# Fitting a minibinder to a YbaB/EbfC family protein

The starting design is a 64-residue, three-helix minibinder whose first and third helices lie against a helix of its target, a YbaB/EbfC family nucleoid-associated protein from Nonomuraea. All structures and binding effects here are computed predictions and may be mistaken.

Target: MRPSSMEEDRDYLDRLLTQAETMMRSLAGARARIGRITGTGQAAGGLVSAVADGHGRVRELVVDPRGMRLGAEALGREVGEAMRAAQQDAERQVHDLMAEIDAQAPRLPEALGADFVQERVEQVSREIEARMGSAWPGQ

Starting design: MDIFEKNFEKVKNAKSVKEIEKALKEFKKEAEKERKKGSVGAKLAQLYLPSFLIAVFPMIILLN

Folding the sequences together gives this model.
Amino acid sequence: MRPSSMEEDRDYLDRLLTQAETMMRSLAGARARIGRITGTGQAAGGLVSAVADGHGRVRELVVDPRGMRLGAEALGREVGEAMRAAQQDAERQVHDLMAEIDAQAPRLPEALGADFVQERVEQVSREIEARMGSAWPGQ
Amino acid sequence: MDIFEKNFEKVKNAKSVKEIEKALKEFKKEAEKERKKGSVGAKLAQLYLPSFLIAVFPMIILLN
């Protein structure tokens, strides 16, 4: 990459800080919105319904009294189906929210993962320590 | 304020590279806690960490 003027470098750094701040605020908002997500699911022709939250917890399960005619074993299977459907619906909503936020993210390599980021942080720290050490006349 | 936003503010307000390094360690710890909550938390951590890192590099440069 070719060197640029100091003013262009500062402007670029300021834009990165603004982008990061905007993204942090968007992520905090997304995290709050996930807490309000409700997914719904039904089974047994609507005799069983469930509600799940954005963390995958089932919050509500309603069985119509007519569903008791299925017998315990079949009703249990229908309950499981309704719960899974509600959880899948909540998961889709979370996924769509996260995809929306990711589309707004500053451009970083798509392969950027926890291990890659950790290695980069440690590299920066080592470089900082090396600069601090080199500030001493060691000759 | 969200815990990740608090950590971001520590980077913005840092007066030394050592304060940035401390904020990074705290952010990583909170991200790991979020990751352990499940698949939703893991996705959030995947988005938070790169965004936080984008702020670190400018601040290290500006403080030097």

The binder's Phe8, Leu44, Tyr48 and Pro58 cover a largely nonpolar stripe running from target Leu13 to Ile34, while its Asp2 and Glu34 form salt bridges with target Arg31. Each round makes replacements in the parent, the best binder so far. Residues belong to the binder unless marked as the target's.

## 1. Lys43→Trp

Lys43, in helix 3, only grazes target His95. Does tryptophan enhance binding?

No, predicted binding is essentially unaltered, and the parent stays. Trp43 rests on target Met98 and Ile101, but Tyr48 loses its hydrogen bond to the backbone of target Ala28, perhaps offsetting the gain.

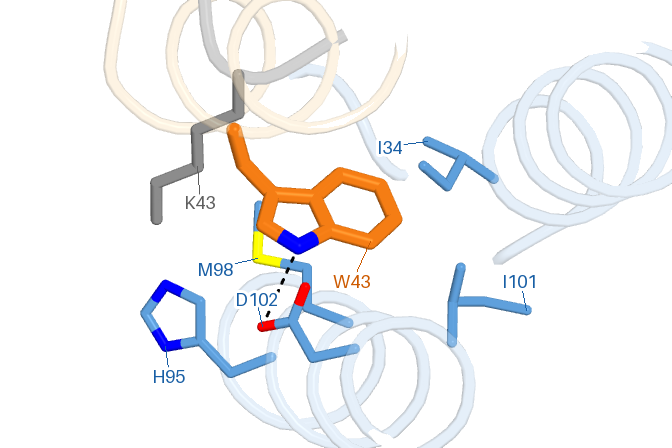
Lys43→Trp, with the old side chain gray, the new one orange, and target residues including His95, Met98 and Ile101 blue. Here and below, any dashes link polar atoms that lie close in one sampled model; the description keeps to bonds found in a majority of the models.

## 2. Phe8→Ile and Ile61→Phe

Phe8, in helix 1, covers target Ala20, Glu21 and Met24; Ile61, in helix 3, meets target Leu13. Is this variant an improvement?

No, it is a predicted step backward. The binder cannot be placed reliably, so contacts offer no explanation.

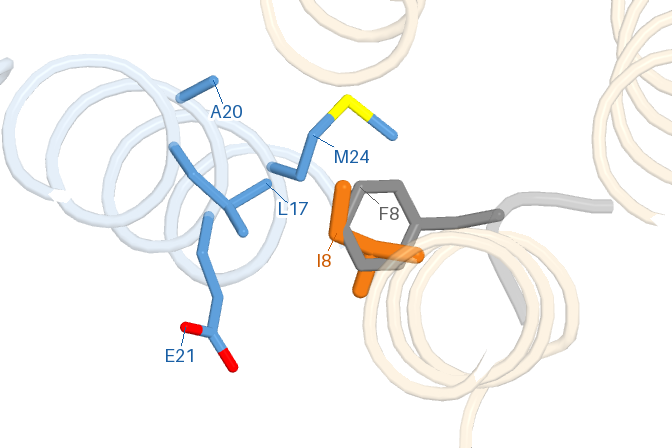
Phe8→Ile beside target Ala20, Glu21 and Met24.

## 3. Ser51→Glu and Ile61→Trp

Along helix 3, Ser51 touches target Met23 and Ile61 touches target Leu13. Does the variant bind less or more avidly?

Less avidly, the prediction says. Glu51 keeps the same neighbour, while Trp61 meets target Asp9 instead. Either a charge beside methionine or the lost leucine contact could be responsible.

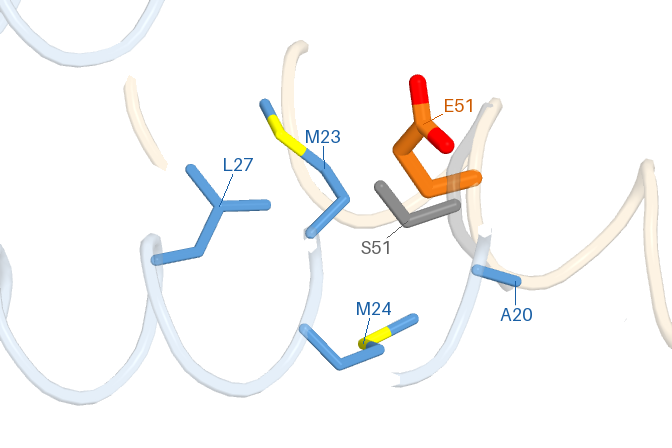
Ser51→Glu with target Ala20, Met23 and Met24.

## 4. Pro58→Ile

Pro58, within helix 3, sits against target Leu13, Leu16 and Leu17. Is isoleucine likely to hurt the interaction?

No, it is expected to help, and this variant becomes the parent. Ile58 meets the same leucines, probably suiting their greasy surface while restoring the backbone NH that proline lacks. Contacts also shift elsewhere: Ser51 gains target Ala20 and Met24, while Met59 leaves target Leu17.

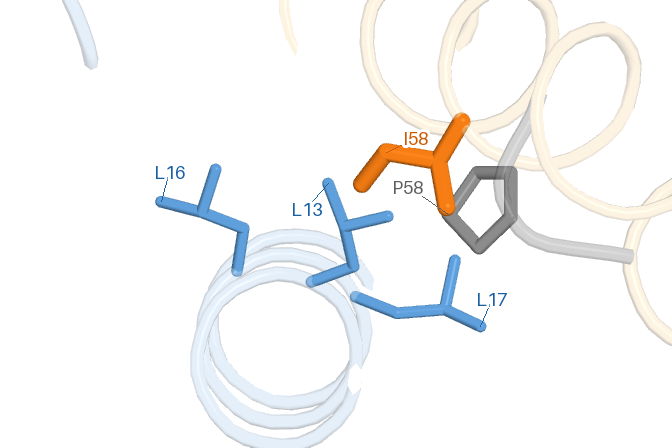
Pro58→Ile with target Leu13, Leu16 and Leu17.

## 5. Glu21→Asn and Ser51→Leu

The binder's Glu21, in helix 2, hydrogen-bonds to target Ser125; Ser51 touches target Ala20, Met23 and Met24. Is this pair likely to strengthen binding?

No, it is predicted to be neutral and is not kept. Asn21 has no stable partner, and Leu51 retains the methionines. A small gain could be masking a small loss.

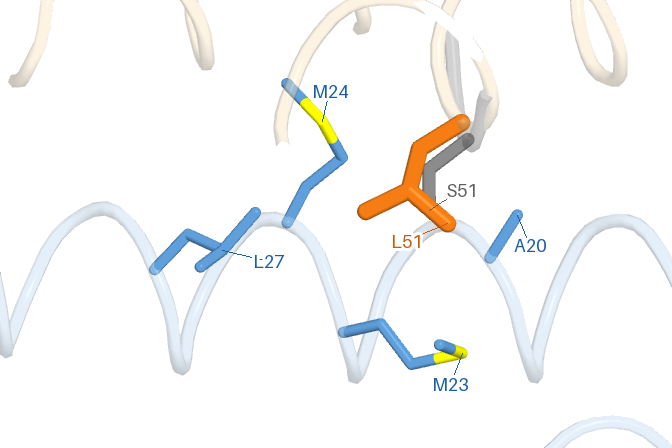
Ser51→Leu near target Met23 and Met24, with the old binder overlaid on the new pose.

## 6. Phe4→Leu and Phe8→Asn

In helix 1, Phe4 leans on target Arg31, and Phe8 on target Ala20, Glu21 and Met24. Is the variant a poorer binder?

Yes, far poorer by prediction, with no dependable placement on the target. Removing both rings may deprive helix 1 of its grip, though their separate roles are unresolved.

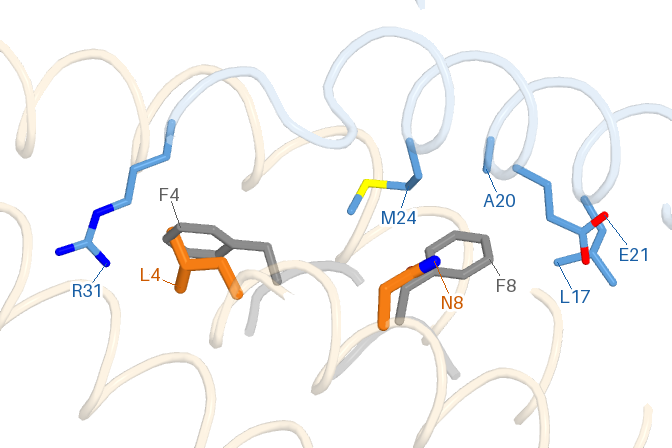
Phe4→Leu and Phe8→Asn with target Ala20, Glu21, Met24 and Arg31.

## 7. Ser51→Tyr and Leu62→Tyr

Ser51 faces target Ala20, Met23 and Met24; Leu62, near the end of helix 3, touches target Arg10. Do two tyrosines enhance binding?

Yes, they enhance predicted binding, and both join Ile58 in the parent. Tyr51 covers the same patch with a larger surface. Tyr62 lies against target Arg10 and Leu13 and hydrogen-bonds to the side chain and backbone of target Asp14. Either tyrosine, or both, may supply the gain.

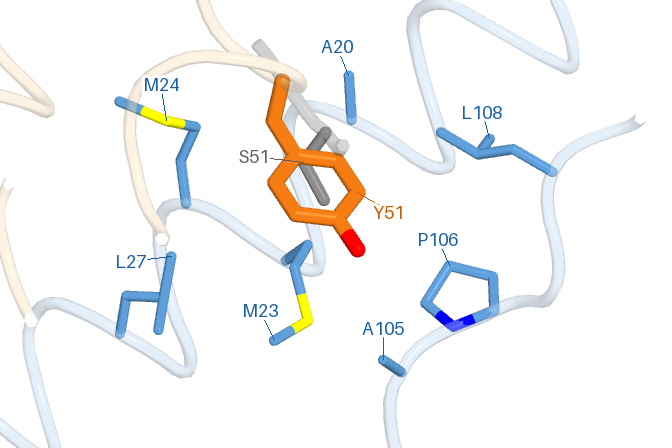
Ser51→Tyr amid target Ala20, Met23, Met24 and Pro106.

## 8. Lys37→Leu and Lys43→Trp

Lys37, in helix 2, touches target His55, hydrogen-bonds through its backbone to target Arg57, and sits near the like charge of target Arg31. Lys43 brushes target Met98. Does replacing both improve on the parent?

No, modelled binding is on par, so neither is kept. Leu37 preserves the histidine contact and backbone bond, and Trp43 settles on target Met98. Removing the charge repulsion brings no evident benefit in this pairing.

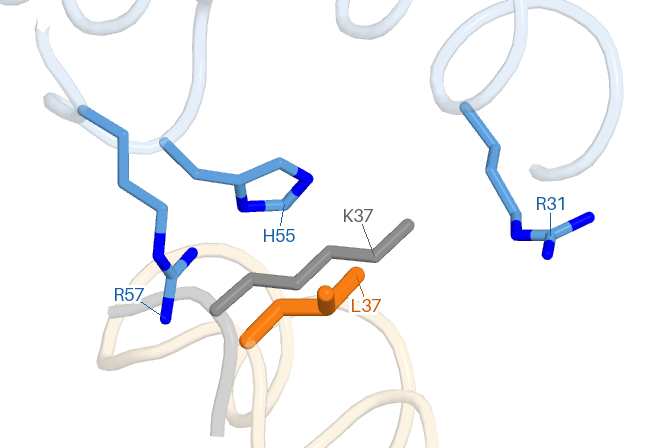
Lys37→Leu near target Arg31, His55 and Arg57.

## 9. Phe8→Ile

Phe8 still spans target Ala20, Glu21 and Met24. With isoleucine as the only replacement, is binding less or more avid?

Less avid, as computed. Ile8 no longer reaches target Ala20, and Tyr48 loses its packing against target Arg31, though Glu9 gains a salt bridge to target Arg25. A broad ring probably fits here better than a shorter, branched chain, consistent with rounds 2 and 6.

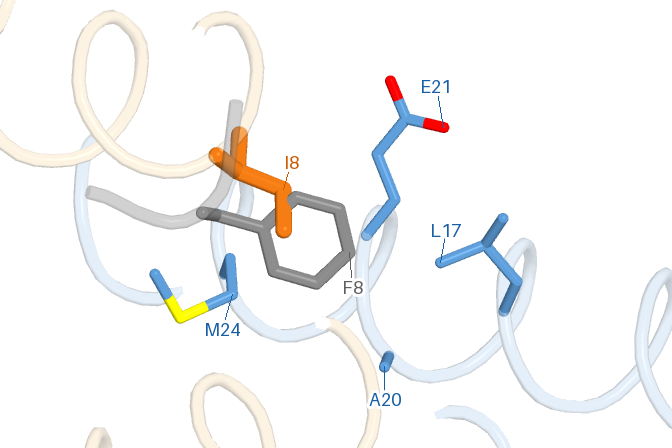
Phe8→Ile with target Leu17, Ala20, Glu21 and Met24.

## 10. Lys43→Trp and Pro50→Lys

Lys43 skims target Met98, while Pro50, midway along helix 3, has no lasting contact. Are these replacements likely to hurt?

No, they are predicted to help, and both enter the parent. Trp43 lies on target Met98 and Ile101; Lys50 finds no steady partner. Since Trp43 brought no gain in rounds 1 and 8, removing a helical proline may be what matters, alone or together with the tryptophan.

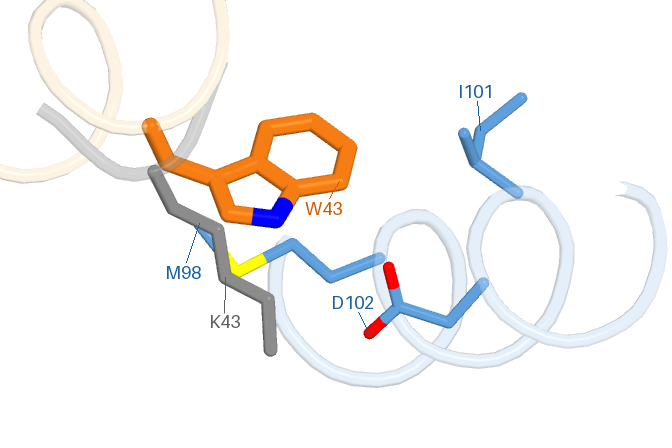
Lys43→Trp beside target Met98, Ile101 and Asp102.

## 11. Leu44→Val and Tyr62→Asn

Leu44, in helix 3, presses against target Leu27 and Arg31; Tyr62 engages target Arg10, Leu13 and Asp14. Are smaller side chains likely to strengthen binding?

No, they are expected to weaken it. Val44 scarcely reaches target Arg31 and Ile34, and Asn62 makes no stable contact. Both seem too short, although the cost cannot be divided between them.

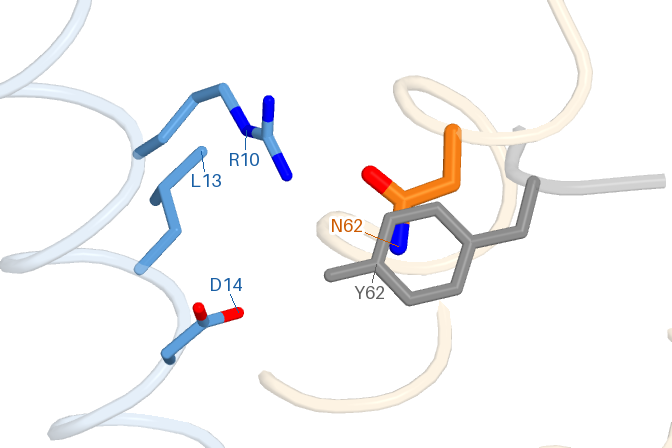
Tyr62→Asn with target Arg10, Leu13 and Asp14.

## 12. Lys37→Thr and Tyr51→Leu

Lys37 contacts target His55 and Arg57, and Tyr51 rests on target Ala20, Met23 and Pro106. Is this variant a poorer binder?

Yes, its predicted binding is poorer. Thr37 loses its partners, whereas Leu51 keeps the tyrosine's and adds target Met24. Helix 1 also loses contacts with target Ala28 and Arg31. Threonine, which favors helices less than lysine, is a plausible but unproven cause.

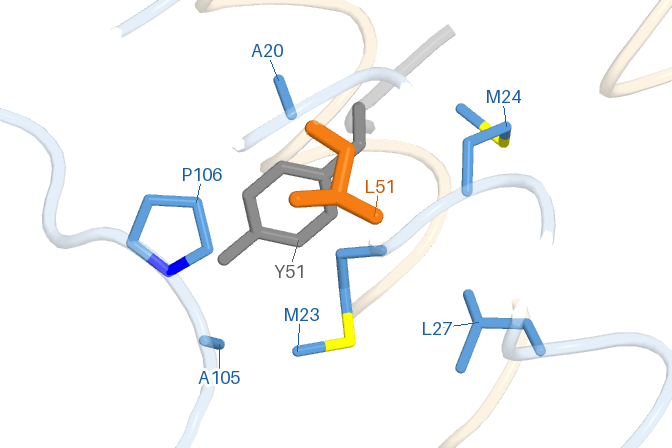
Tyr51→Leu amid target Ala20, Met23, Met24 and Pro106.

## 13. Leu49→Glu and Phe57→Gly

In helix 3, Leu49 has no regular target partner, and Phe57 touches target Val121. Does this pair enhance binding?

No, computed binding is about the same, and the parent stays. Glu49 remains unengaged, and Gly57 hardly reaches the valine, suggesting that this ring's contact contributes little.

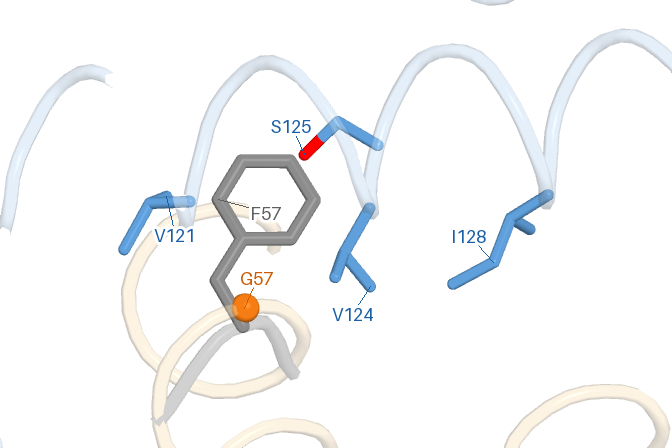
Phe57→Gly near target Val121 and Val124.

## 14. Leu44→Glu

Leu44 lies against target Leu27 and Arg31. Is glutamate an improvement?

No, it is a large step backward in predicted binding. Glu44 forms a salt bridge with target Arg31 and touches target Met98, but Lys37 loses target His55 and Arg57, and Val40 loses target Ile34. Burying a charge in this largely nonpolar site probably costs more than the salt bridge repays.

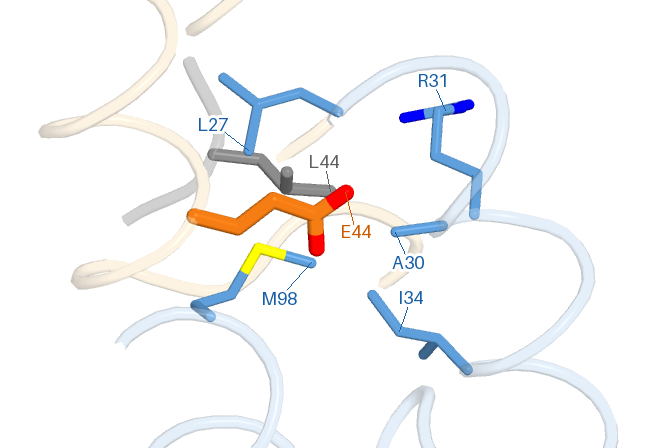
Leu44→Glu with target Leu27, Arg31, Ile34 and Met98.

## 15. Lys28→Gln

Lys28, in helix 2, makes no persistent target contact in the parent. Does glutamine make it bind less or more avidly?

About equally avidly in the prediction, so lysine stays. Gln28 also lacks a partner, which likely explains the indifference.

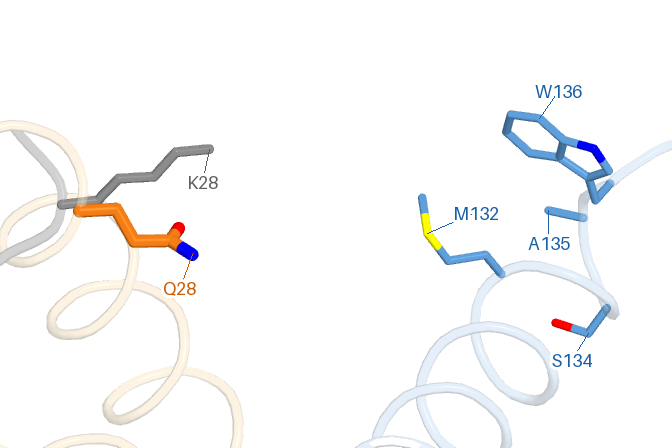
Lys28→Gln with target Met132, Ser134, Ala135 and Trp136.

## 16. Glu21→Asp and Tyr62→His

The binder's Glu21 now has no steady contact; Tyr62 touches target Arg10 and Leu13 and hydrogen-bonds to target Asp14. Is this pair likely to hurt?

No, the modelled interaction stays about the same, and the parent stands. Asp21 touches target Ile128. His62 keeps target Arg10 and a hydrogen bond to target Asp14, perhaps enough to substitute for tyrosine.

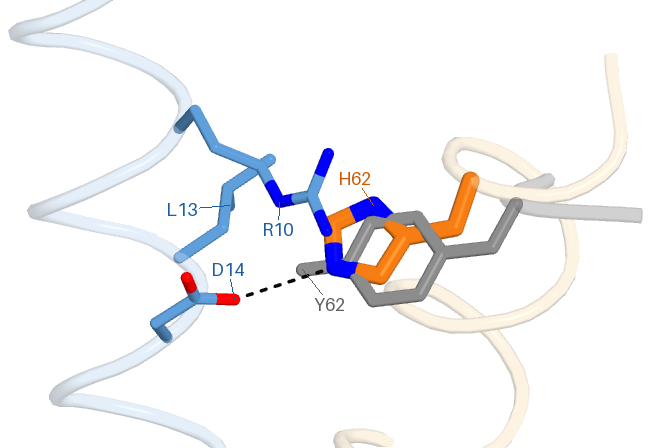
Tyr62→His beside target Arg10, Leu13 and Asp14.

## 17. Tyr62→Arg

Tyr62 combines packing against target Arg10 and Leu13 with hydrogen bonding to target Asp14. Is arginine likely to strengthen binding?

No, the predicted effect is neutral, and tyrosine stays. Arg62 forms a salt bridge with target Asp14, which may compensate for the lost ring contacts.

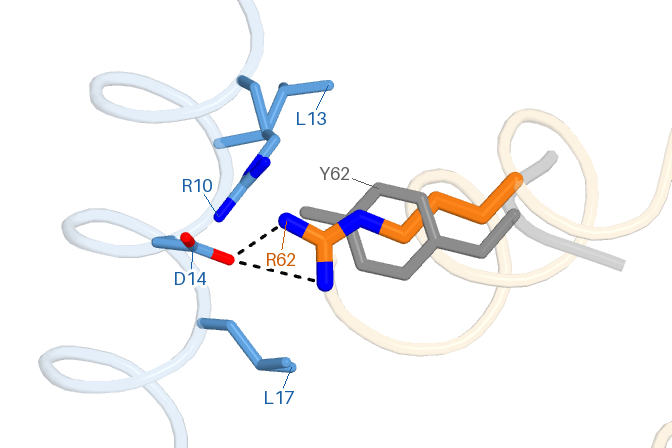
Tyr62→Arg with target Arg10, Leu13, Asp14 and Leu17.

## 18. Phe4→Trp and Glu21→Tyr

Phe4 rests on target Arg31, while the binder's Glu21 is unengaged. Is the variant a poorer binder than the parent?

Yes, it is computed to be poorer. Tyr21 reaches target Ile128, but Trp4 only brushes target Met24 and Arg31. Asp2 and Glu5 lose target Ala28, and Glu34 loses its salt bridge to target Arg31. The bulkier ring may displace helix 1, though neither replacement is tested alone.

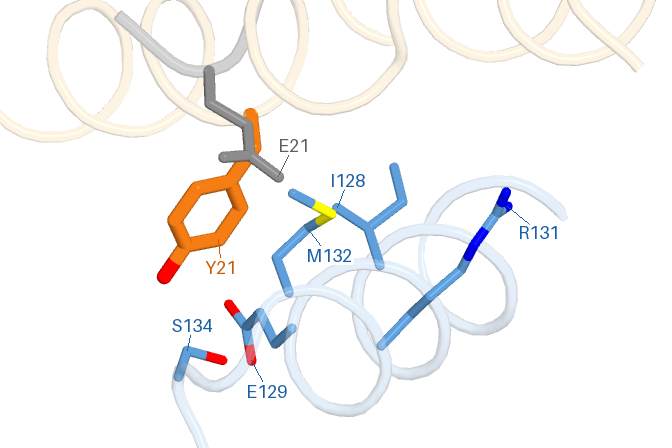
Glu21→Tyr near target Ile128, Glu129 and Arg131.

## What this target wants from a binder

The best design is the parent from round 10, carrying Lys43→Trp, Pro50→Lys, Ser51→Tyr, Pro58→Ile and Leu62→Tyr, all in helix 3. Its interface is confidently modelled, and its predicted binding is far better than the starting design's.

Final design: MDIFEKNFEKVKNAKSVKEIEKALKEFKKEAEKERKKGSVGAWLAQLYLKYFLIAVFIMIIYLN

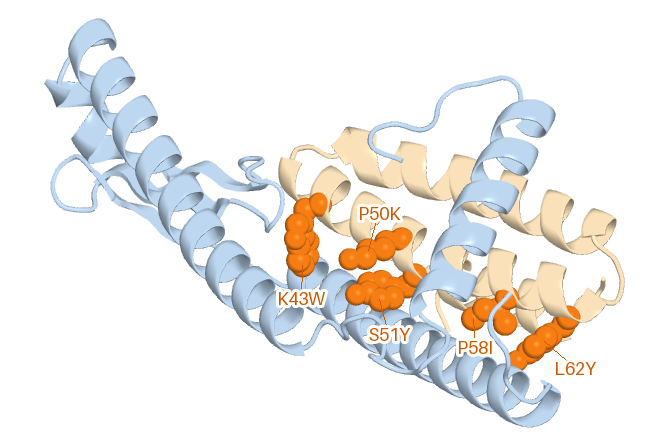
The final complex, with the target pale blue, the binder pale orange, and side chains that differ from the start as orange spheres.

The predictions favor a proline-free helix 3 that lays nonpolar side chains along the target's helical stripe. Isoleucine at 58, facing target Leu13, Leu16 and Leu17, is the only replacement that helps on its own. Leucine suits position 44, against target Leu27 and Arg31. Tyr48 packs and hydrogen-bonds nearby, but is never varied.

Tyr51 with Tyr62, and Trp43 with Lys50, are favored as pairs. The rings at 43 and 51 cover target Met98 and Met23 respectively. Position 62 appears to need a side chain that can reach and bond to target Asp14, as tyrosine, histidine and arginine do. On helix 1, the predictions favor phenylalanine at 8 and, less certainly, at 4. On helix 2, either lysine or leucine at 37 preserves contact with target His55 and Arg57.

The predictions argue most clearly against glutamate at 44, even with its salt bridge, and against losing the ring at 8. Paired replacements also caution against short side chains at 44 and 62, threonine at 37, glutamate at 51 and aromatic rings at 61. Positions 28, 49 and 57 tolerate the replacements tried.